# Swapping side chains on a minibinder for a SnoaL-like domain-containing protein

Target, a SnoaL-like domain-containing protein: MTPEQWVRNYAHAWETRNTYEIVSLFTPDASYYSYVFDEPHVGHNAIQLYWETAAGQQREIKVRMAKPIVSSDGEEGTNRAAVEWWTTMVDPEKGPVSVTGVMLVKFTVEGLCWELWEYWELQDGMREPPEGWGGID

Starting minibinder: SEFREFLREFLRELEEEFGGDGPPLSVLAEAYFALRELFPDRLEEIASEFRRYLEWRRFRRRFRR

Computed backbone of the complex, before any changes:
């Protein structure tokens, strides 16, 4: 699985709230840093708990992924990627919200993620990306 | 609902069992999946109450530092 295919699969699973599809993108011992100052979610069960308590509660999810920045400078020539994302959703308690950020992803030779870091901001309301965002038109 | 109140009490007791920082995420995940097994018709309520607990816990931890 290429990093670009991985990112497409991640975005699709997010929009469809398919937490089993999300978990399948990670190694059994992967670390997922959703709040960088907090304990990471380690392994499939913890990652699934996080996703079911986060994205699983949202509705009307629309994910925009920028073109991934990919480097083959990982251990044993493995890939890593940086991906900007911009997501709008409807939160059951807050109503419309927008979240934008970047994820840093480290891949195995098979193309699974073994470590992921998210850095993001959230704002109330439906906010569209500015023109030219993410190098996509 | 009585089931959501049960979940809140369960999570409160679990938090207290581990003292100041609460249970590790691995323990929370075990509890989460055990509850889903026991109450497979209540999955949304379980996820919702665990979300509420995790949000509260993240807020509390930030203001304790």
């Amino acid at each position: 699985m290429t990093p670009e295919q991985w990112v497409r699969n991640y975005a699709h699973a997010w929009e469809t709230r398919n937490t089993y599809e999300i978990v399948s993108l990670f190694t059994p011992d992967a670390s997922y840093y959703s709040y960088v100052f907090d304990e990471p979610h380690v392994g499939h069960n913890a990652i699934q708990l996080y996703w079911e308590t986060a994205a699983g509660q949202q509705r009307e999810i629309k994910v925009r992924m920028a073109k991934p920045i990919v480097s083959s400078d990982g251990e044993e020539g493995t890939n890593r990627a940086a991906v900007e994302w911009w997501t709008t959703m409807v939160d059951p308690e807050k109503g419309p919200v927008s979240v934008t950020g970047v994820m840093l992803v480290k891949f195995t030779v098979e193309g699974l993620c073994w470590e992921l870091w998210e850095y993001w901001e959230l704002q109330d309301g439906m906010r569209e990306p500015p023109e030219g965002w993410g190098g996509i038109d | 609902s009585e089931f959501r109140e049960f979940l809140r009490e369960f999570l409160r007791e679990l938090e207290e069992e581990f003292g100041g920082d609460g249970p590790p995420l691995s323990v929370l995940a075990e509890a989460y999946f055990a509850l889903r097994e026991l109450f497979p018709d209540r999955l949304e309520e379980i996820a919702s109450e665990f979300r509420r607990y995790l949000e509260w816990r993240r807020f509390r931890r930030r203001f304790r530092r």

Every structure and binding outcome here is a computed prediction, not a measurement.

## R36S + R61Y

Q: What happens when arginines in binder helices 2 and 3 become serine and tyrosine?

A: The modelled interface deteriorates. Arg36 hydrogen-bonds to target Tyr20 and forms a salt bridge with target Glu52, while short, neutral serine does neither. Position 61 contributes little before or after, so Arg36 is the likelier loss.

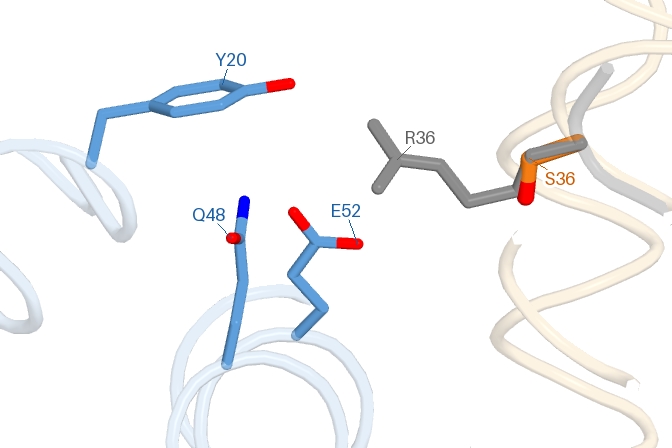
R36S beside target Tyr20, Gln48 and Glu52, with the old side chain gray, the new one orange and target residues blue. Dashes in these pictures mark polar contacts in a single prediction; only those that persist from model to model count as bonds in the text.

## P24Y + F33L + R51A + R62L

Q: How do four swaps across the binder's loop and helices 2 and 3 fare?

A: They are predicted to be harmless, and the parent sequence stays. Leu33 inherits phenylalanine's packing on target Asn45 and Gln48. Ala51 still meets target Thr53 and Gln57 but gives up the salt bridge to target Asp91, which seems dispensable here. Tyr24 adds a backbone hydrogen bond to target Glu39, and position 62 stays clear.

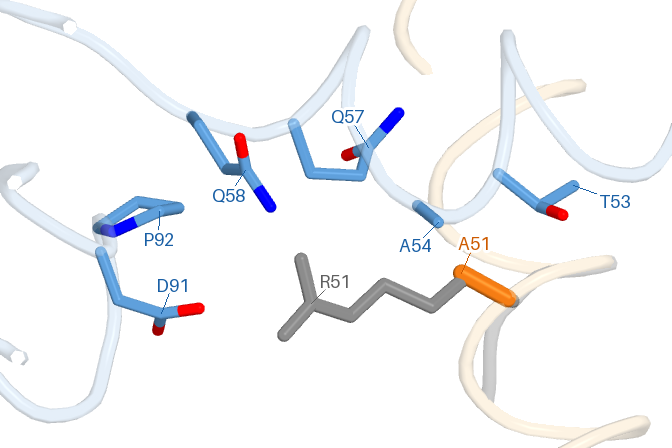
R51A near target Thr53, Gln57 and Asp91.

## Y32M + R51H

Q: What about methionine in helix 2 and histidine in helix 3?

A: This mutant ranks far lower. Met32 rests on target Leu49 and Glu52 as tyrosine does, but has no hydroxyl to hydrogen-bond with the glutamate. His51 trades the bridge to target Asp91 for a bond to the target's Thr53 backbone. Since Ala51 loses that bridge with no net harm, suspicion falls on Met32.

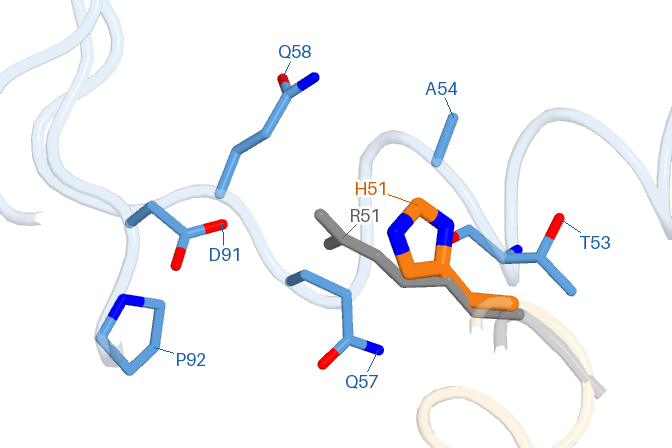
R51H near target Thr53, Gln57 and Asp91.

## P24Y + L25F + A29K + F33M

Q: What comes of remodelling the loop and helix 2 together?

A: Predicted binding weakens sharply. Phe25 shifts toward target Ala46 and Leu49, losing leucine's backbone hydrogen bond to target Glu39. Lys29 occupies alanine's spot against target Asn45 and Ala46, Met33 lets go of target Gln48, and Tyr24 finds no partner. Binder Phe50 and Leu54 also lose their packing, so the added bulk may displace the helices.

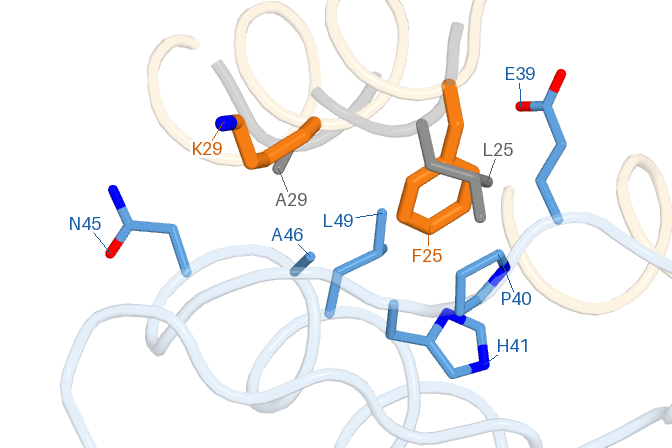
L25F + A29K beside target Glu39, His41, Asn45, Ala46 and Leu49.

## F33H + E44W

Q: How does the binder respond to different rings at 33 and 44?

A: The ranking holds steady, and neither swap is kept. His33 preserves the packing on target Asn45 and Gln48 and hydrogen-bonds to the former's backbone. In helix 3, Trp44 exchanges a salt bridge with target Arg59 for packing on target Gly56 and Gln57.

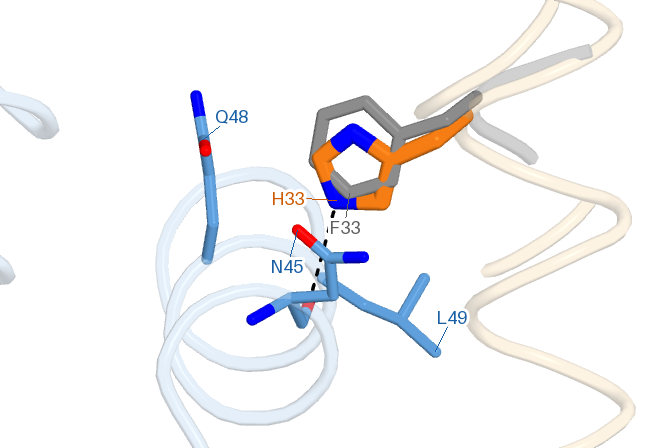
F33H beside target Asn45, Gln48 and Leu49.

## A34G + E44S + A47S + L54F

Q: What do a glycine, two serines and a phenylalanine do?

A: The set is predicted to be harmful. Ser47 gains a hydrogen bond to target Gln57, but Ser44 drops the bridge to target Arg59. Position 54 moves from target Thr53 to Leu49, which binder Phe50 no longer covers. Gly34 has no lasting contact, though glycine can loosen a helix.

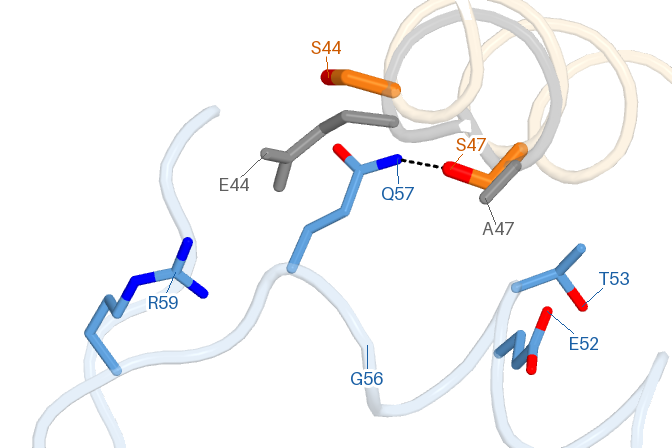
A47S + E44S near target Thr53, Gln57 and Arg59.

## A47S + L54F

Q: And those two helix 3 swaps by themselves?

A: The pair is predicted to bind more weakly. Ser47 only brushes the target, as alanine does, while Phe54 covers target Leu49 as well as Thr53. These contacts do not explain the decline.

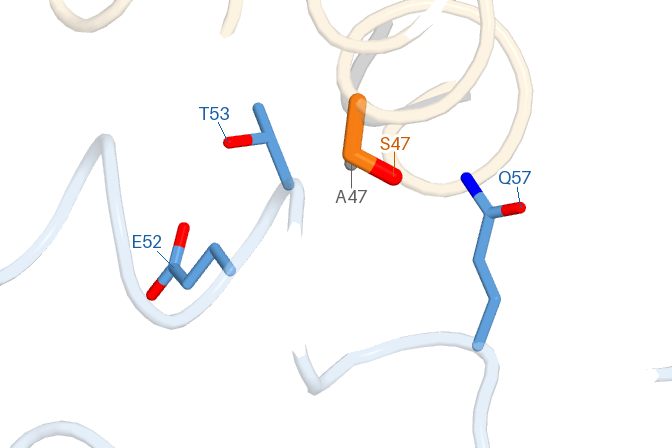
A47S near target Glu52, Thr53 and Gln57.

## L25Y + A47V

Q: What if positions 25, starting helix 2, and 47, in helix 3, both grow?

A: The modelled interface improves, making this the parent sequence. Tyr25 keeps the backbone hydrogen bond to target Glu39 and extends its packing across target Glu39, Pro40 and His41. Val47 settles onto target Thr53 and Gln57, which alanine only grazes. Both plausibly fill spare room, though their shares cannot be separated. Elsewhere, binder Arg61 pairs with target Asp38, and binder Glu44 releases target Arg59.

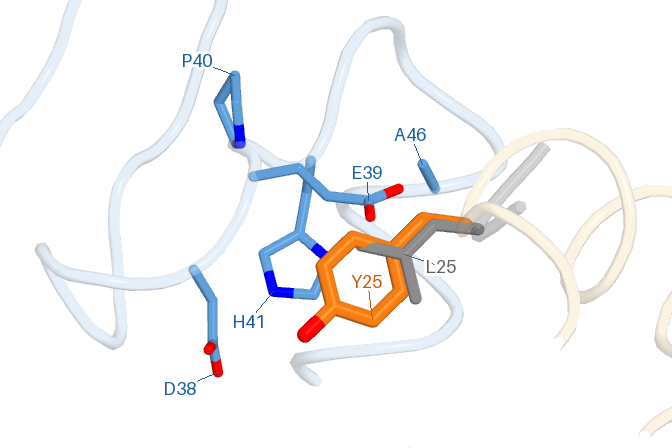
L25Y beside target Glu39, Pro40 and His41.

## F18Y + F33P

Q: How do tyrosine in helix 1 and proline in helix 2 fare?

A: The mutant ranks much lower. Position 18 stays off the target. Pro33 hardly reaches target Asn45 and abandons target Gln48. Lacking a backbone NH, proline may also distort the helix.

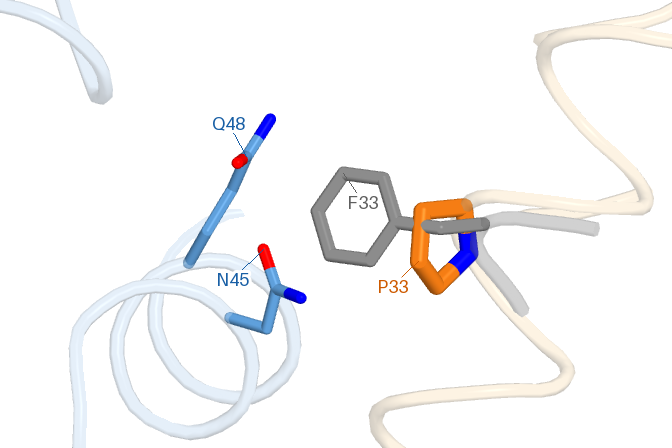
F33P near target Asn45 and Gln48.

## E17A + F33P

Q: What if that proline comes with a different helix 1 swap?

A: The combination is predicted to weaken binding. Neither residue at 17 holds the target, and Pro33 again loses phenylalanine's packing, making it the common suspect.

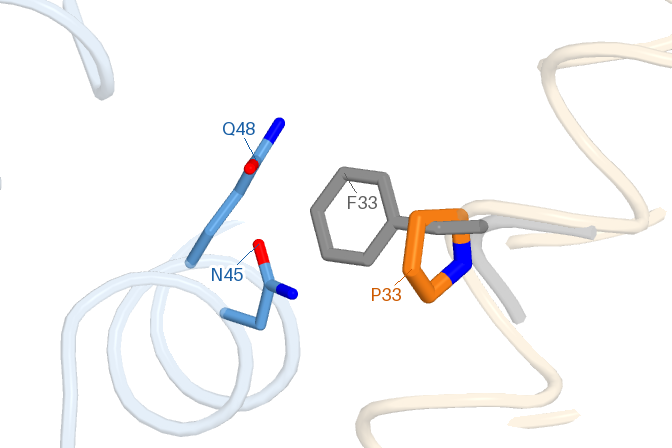
F33P alongside target Asn45 and Gln48.

## A29G + L43K + R57Q + F63A

Q: What follows from glycine in helix 2 and three swaps along helix 3?

A: This mutant is predicted to bind more tightly and becomes the parent sequence. Gly29 only skims target Asn45 and Ala46, where alanine packs. Lys43 brings a positive charge near target Glu52 but scarcely touches it, and Gln57 and Ala63 make no lasting contact. Binder Leu54 gains target Leu49, while binder Arg61 leaves target Asp38. Glycine may let the helices sit closer, but the contacts give no clear explanation.

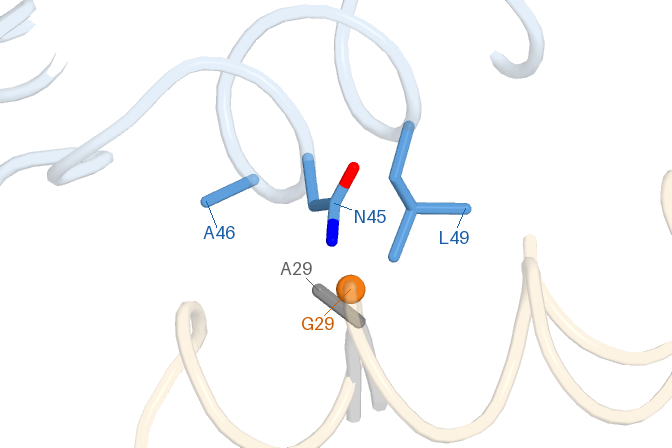
A29G near target Asn45, Ala46 and Leu49.

## Y25R + L28Q + F33S + R36F

Q: What does rewriting helix 2 at four positions do?

A: The modelled interface deteriorates badly. Arg25 retains tyrosine's contacts and adds a bridge to target Asp38, while Gln28, like leucine, grazes target Leu49. However, Ser33 loses target Gln48, and Phe36 cannot pair with target Glu52. Binder Lys43 takes over that bridge, apparently without making up the losses.

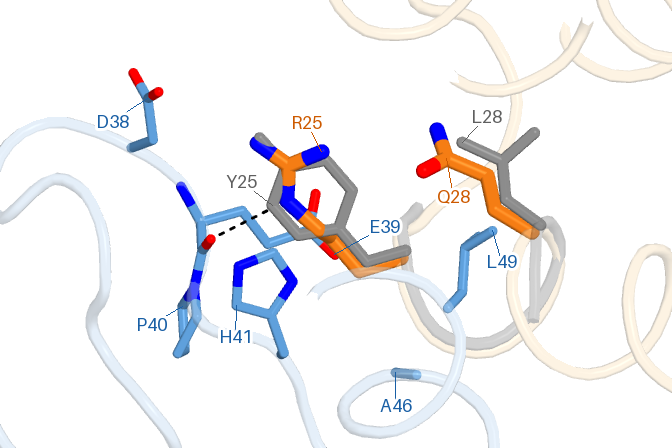
Y25R + L28Q near target Asp38, Glu39, His41 and Leu49.

## E30I + E55D + R62Y + R65K

Q: How about one swap in helix 2 and three toward the C-terminus?

A: They are predicted to be harmful. Terminal Arg65 bonds to the target's Phe37 backbone and bridges to target Asp38. Lysine keeps the charge but neither contact, perhaps because it lacks arginine's broad hydrogen-bonding head. Asp55 withdraws from the like-charged target Glu93, and positions 30 and 62 remain peripheral.

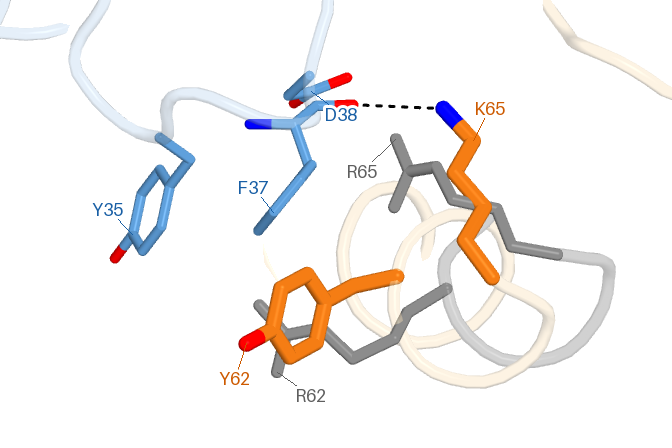
R65K + R62Y near target Tyr35, Phe37 and Asp38.

## F33P + R65Q

Q: What happens with proline at 33 and glutamine at the tail?

A: The design ranks lower. Pro33 again forfeits the packing on target Asn45 and Gln48, and neutral Gln65 releases target Phe37 and Asp38. Either loss could be responsible.

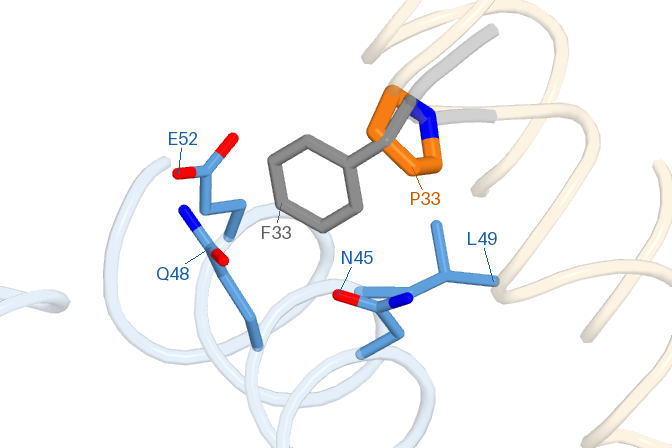
F33P near target Asn45, Gln48, Leu49 and Glu52.

## Y25L + R36E + R51L + R58K

Q: What if leucine returns at 25 while three arginines are replaced?

A: The mutant ranks far lower, and its placement is too uncertain to read contacts from. The original arginines pair with target Glu52, Asp91 and Asp38, respectively. Glu36 would probably face a like charge in target Glu52, but no swap can be singled out.

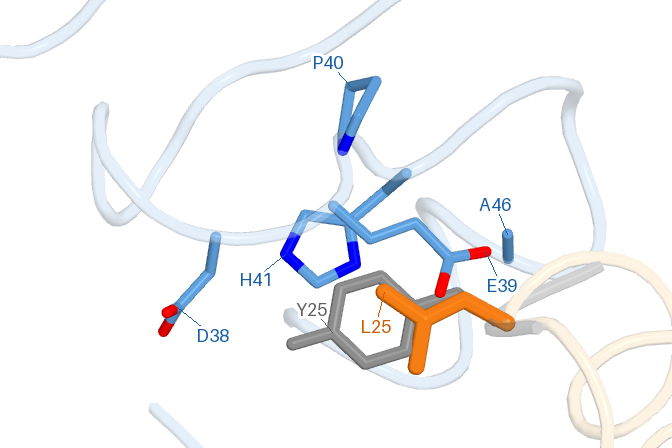
Y25L near target Glu39, Pro40 and His41.

## R58Q + R61H

Q: How do glutamine and histidine fare late in helix 3?

A: Predicted binding is much weaker. Gln58 still lies against target Tyr35 but loses arginine's salt bridge to target Asp38. His61 loses the bridge that Arg61 now makes with target Glu39. This acidic target loop appears to favor long, positive side chains.

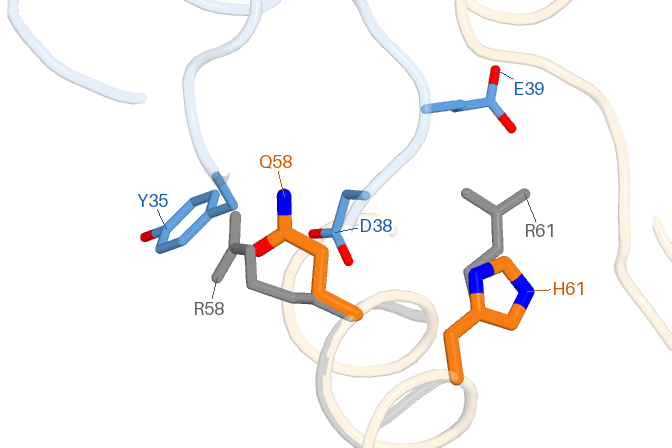
R58Q + R61H beside target Tyr35, Asp38 and Glu39.

## L7I + S26E

Q: What about isoleucine in helix 1 and glutamate early in helix 2?

A: The swaps are predicted to be harmless and are not carried forward. Position 7 is off the interface, and Glu26, like serine, only brushes target Val42 and Ala46.

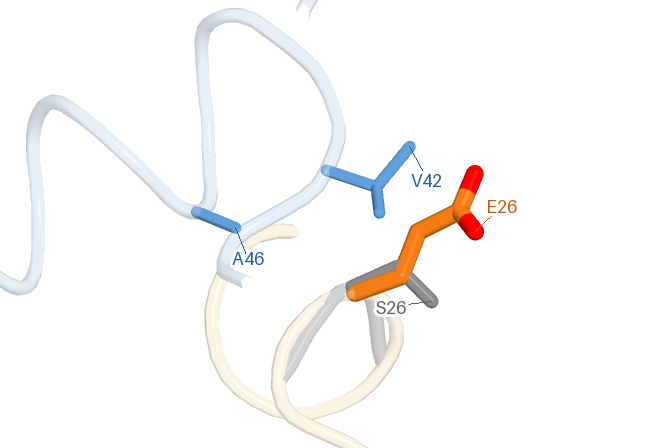
S26E near target Val42 and Ala46.

## P24H + E30N + Y32F + R51N

Q: What comes of histidine, two asparagines and a phenylalanine?

A: The modelled interface deteriorates, although His24 and Asn30 gain hydrogen bonds to target Glu39 and Asn45. Phe32 keeps its packing but, like Met32, cannot hydrogen-bond to target Glu52, again suggesting that the hydroxyl matters. Asn51 also loses target Gln57 and Asp91.

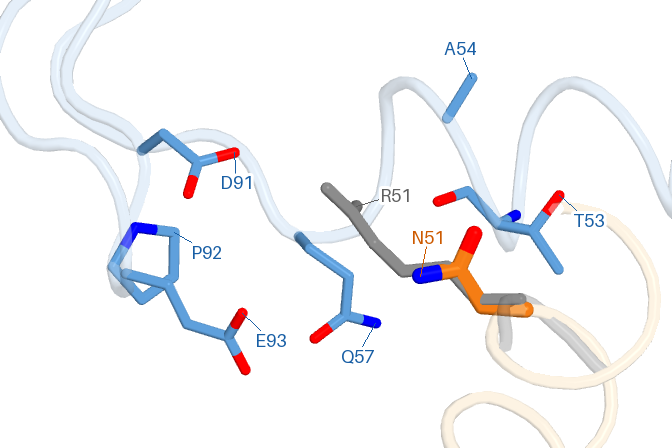
R51N near target Thr53, Gln57 and Asp91.

## E30Q + R36M + L54I + R58Y

Q: How does the binder take two swaps each in helices 2 and 3?

A: It is predicted to bind far more weakly. Met36 loses the bridge to target Glu52, and Tyr58 keeps target Tyr35 but loses Asp38. Ile54 holds target Leu49 while slipping off Thr53, and position 30 remains marginal. The missing positive charges are the likeliest cause.

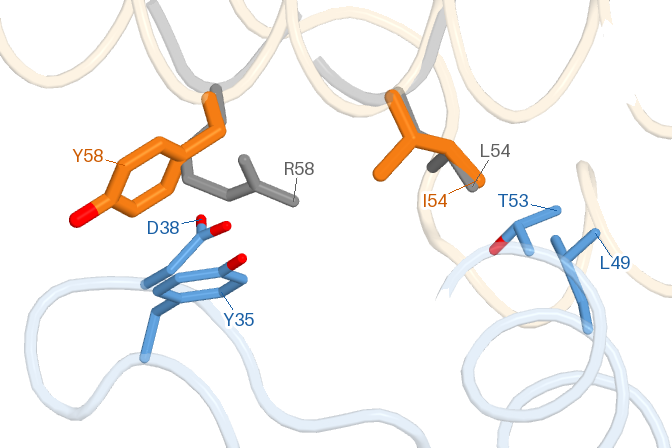
R58Y + L54I beside target Tyr35, Asp38, Leu49 and Thr53.

## The resulting design

The best design carries L25Y + A29G + L43K + A47V + R57Q + F63A. It ranks higher than the start, with a confidently modelled interface.

Final minibinder: SEFREFLREFLRELEEEFGGDGPPYSVLGEAYFALRELFPDRKEEIVSEFRRYLEWQRFRRRARR

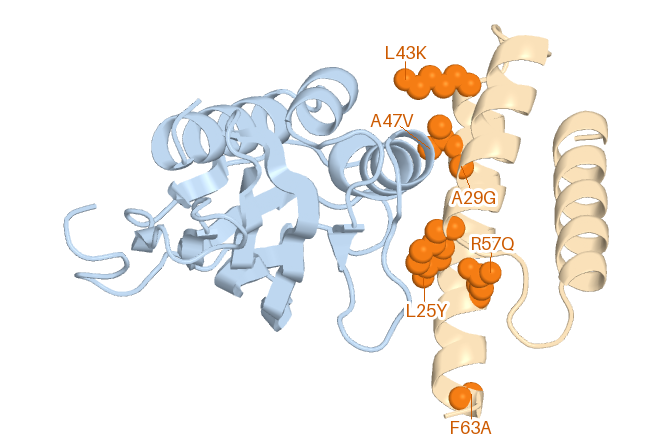
The final complex, with the target pale blue, the binder pale orange and side chains that differ from the start as orange spheres.

## What this target wants

Most swaps come in groups, so individual preferences are inferences. Around target Glu52, the predictions favor binder Tyr32 for its ring and hydroxyl, and Arg36 for its charge. At the target loop from Tyr35 to His41, they favor binder Tyr25 for packing, with arginines at 58, 61 and 65 facing the acidic residues.

Between these sites, the predictions favor nonpolar cover from binder Val47, Phe50 and Leu54 over target Leu49, Thr53 and Gln57. Binder position 33 needs to reach both target Asn45 and Gln48, as phenylalanine, leucine and histidine do, and position 29 does best kept small. Binder Arg51 packs on target Thr53 and Gln57, but its salt bridge appears optional.

The changes to avoid, on these predictions, are proline at binder position 33, losing the hydroxyl at 32, and replacing the arginines that face target Glu52, Asp38 and Glu39.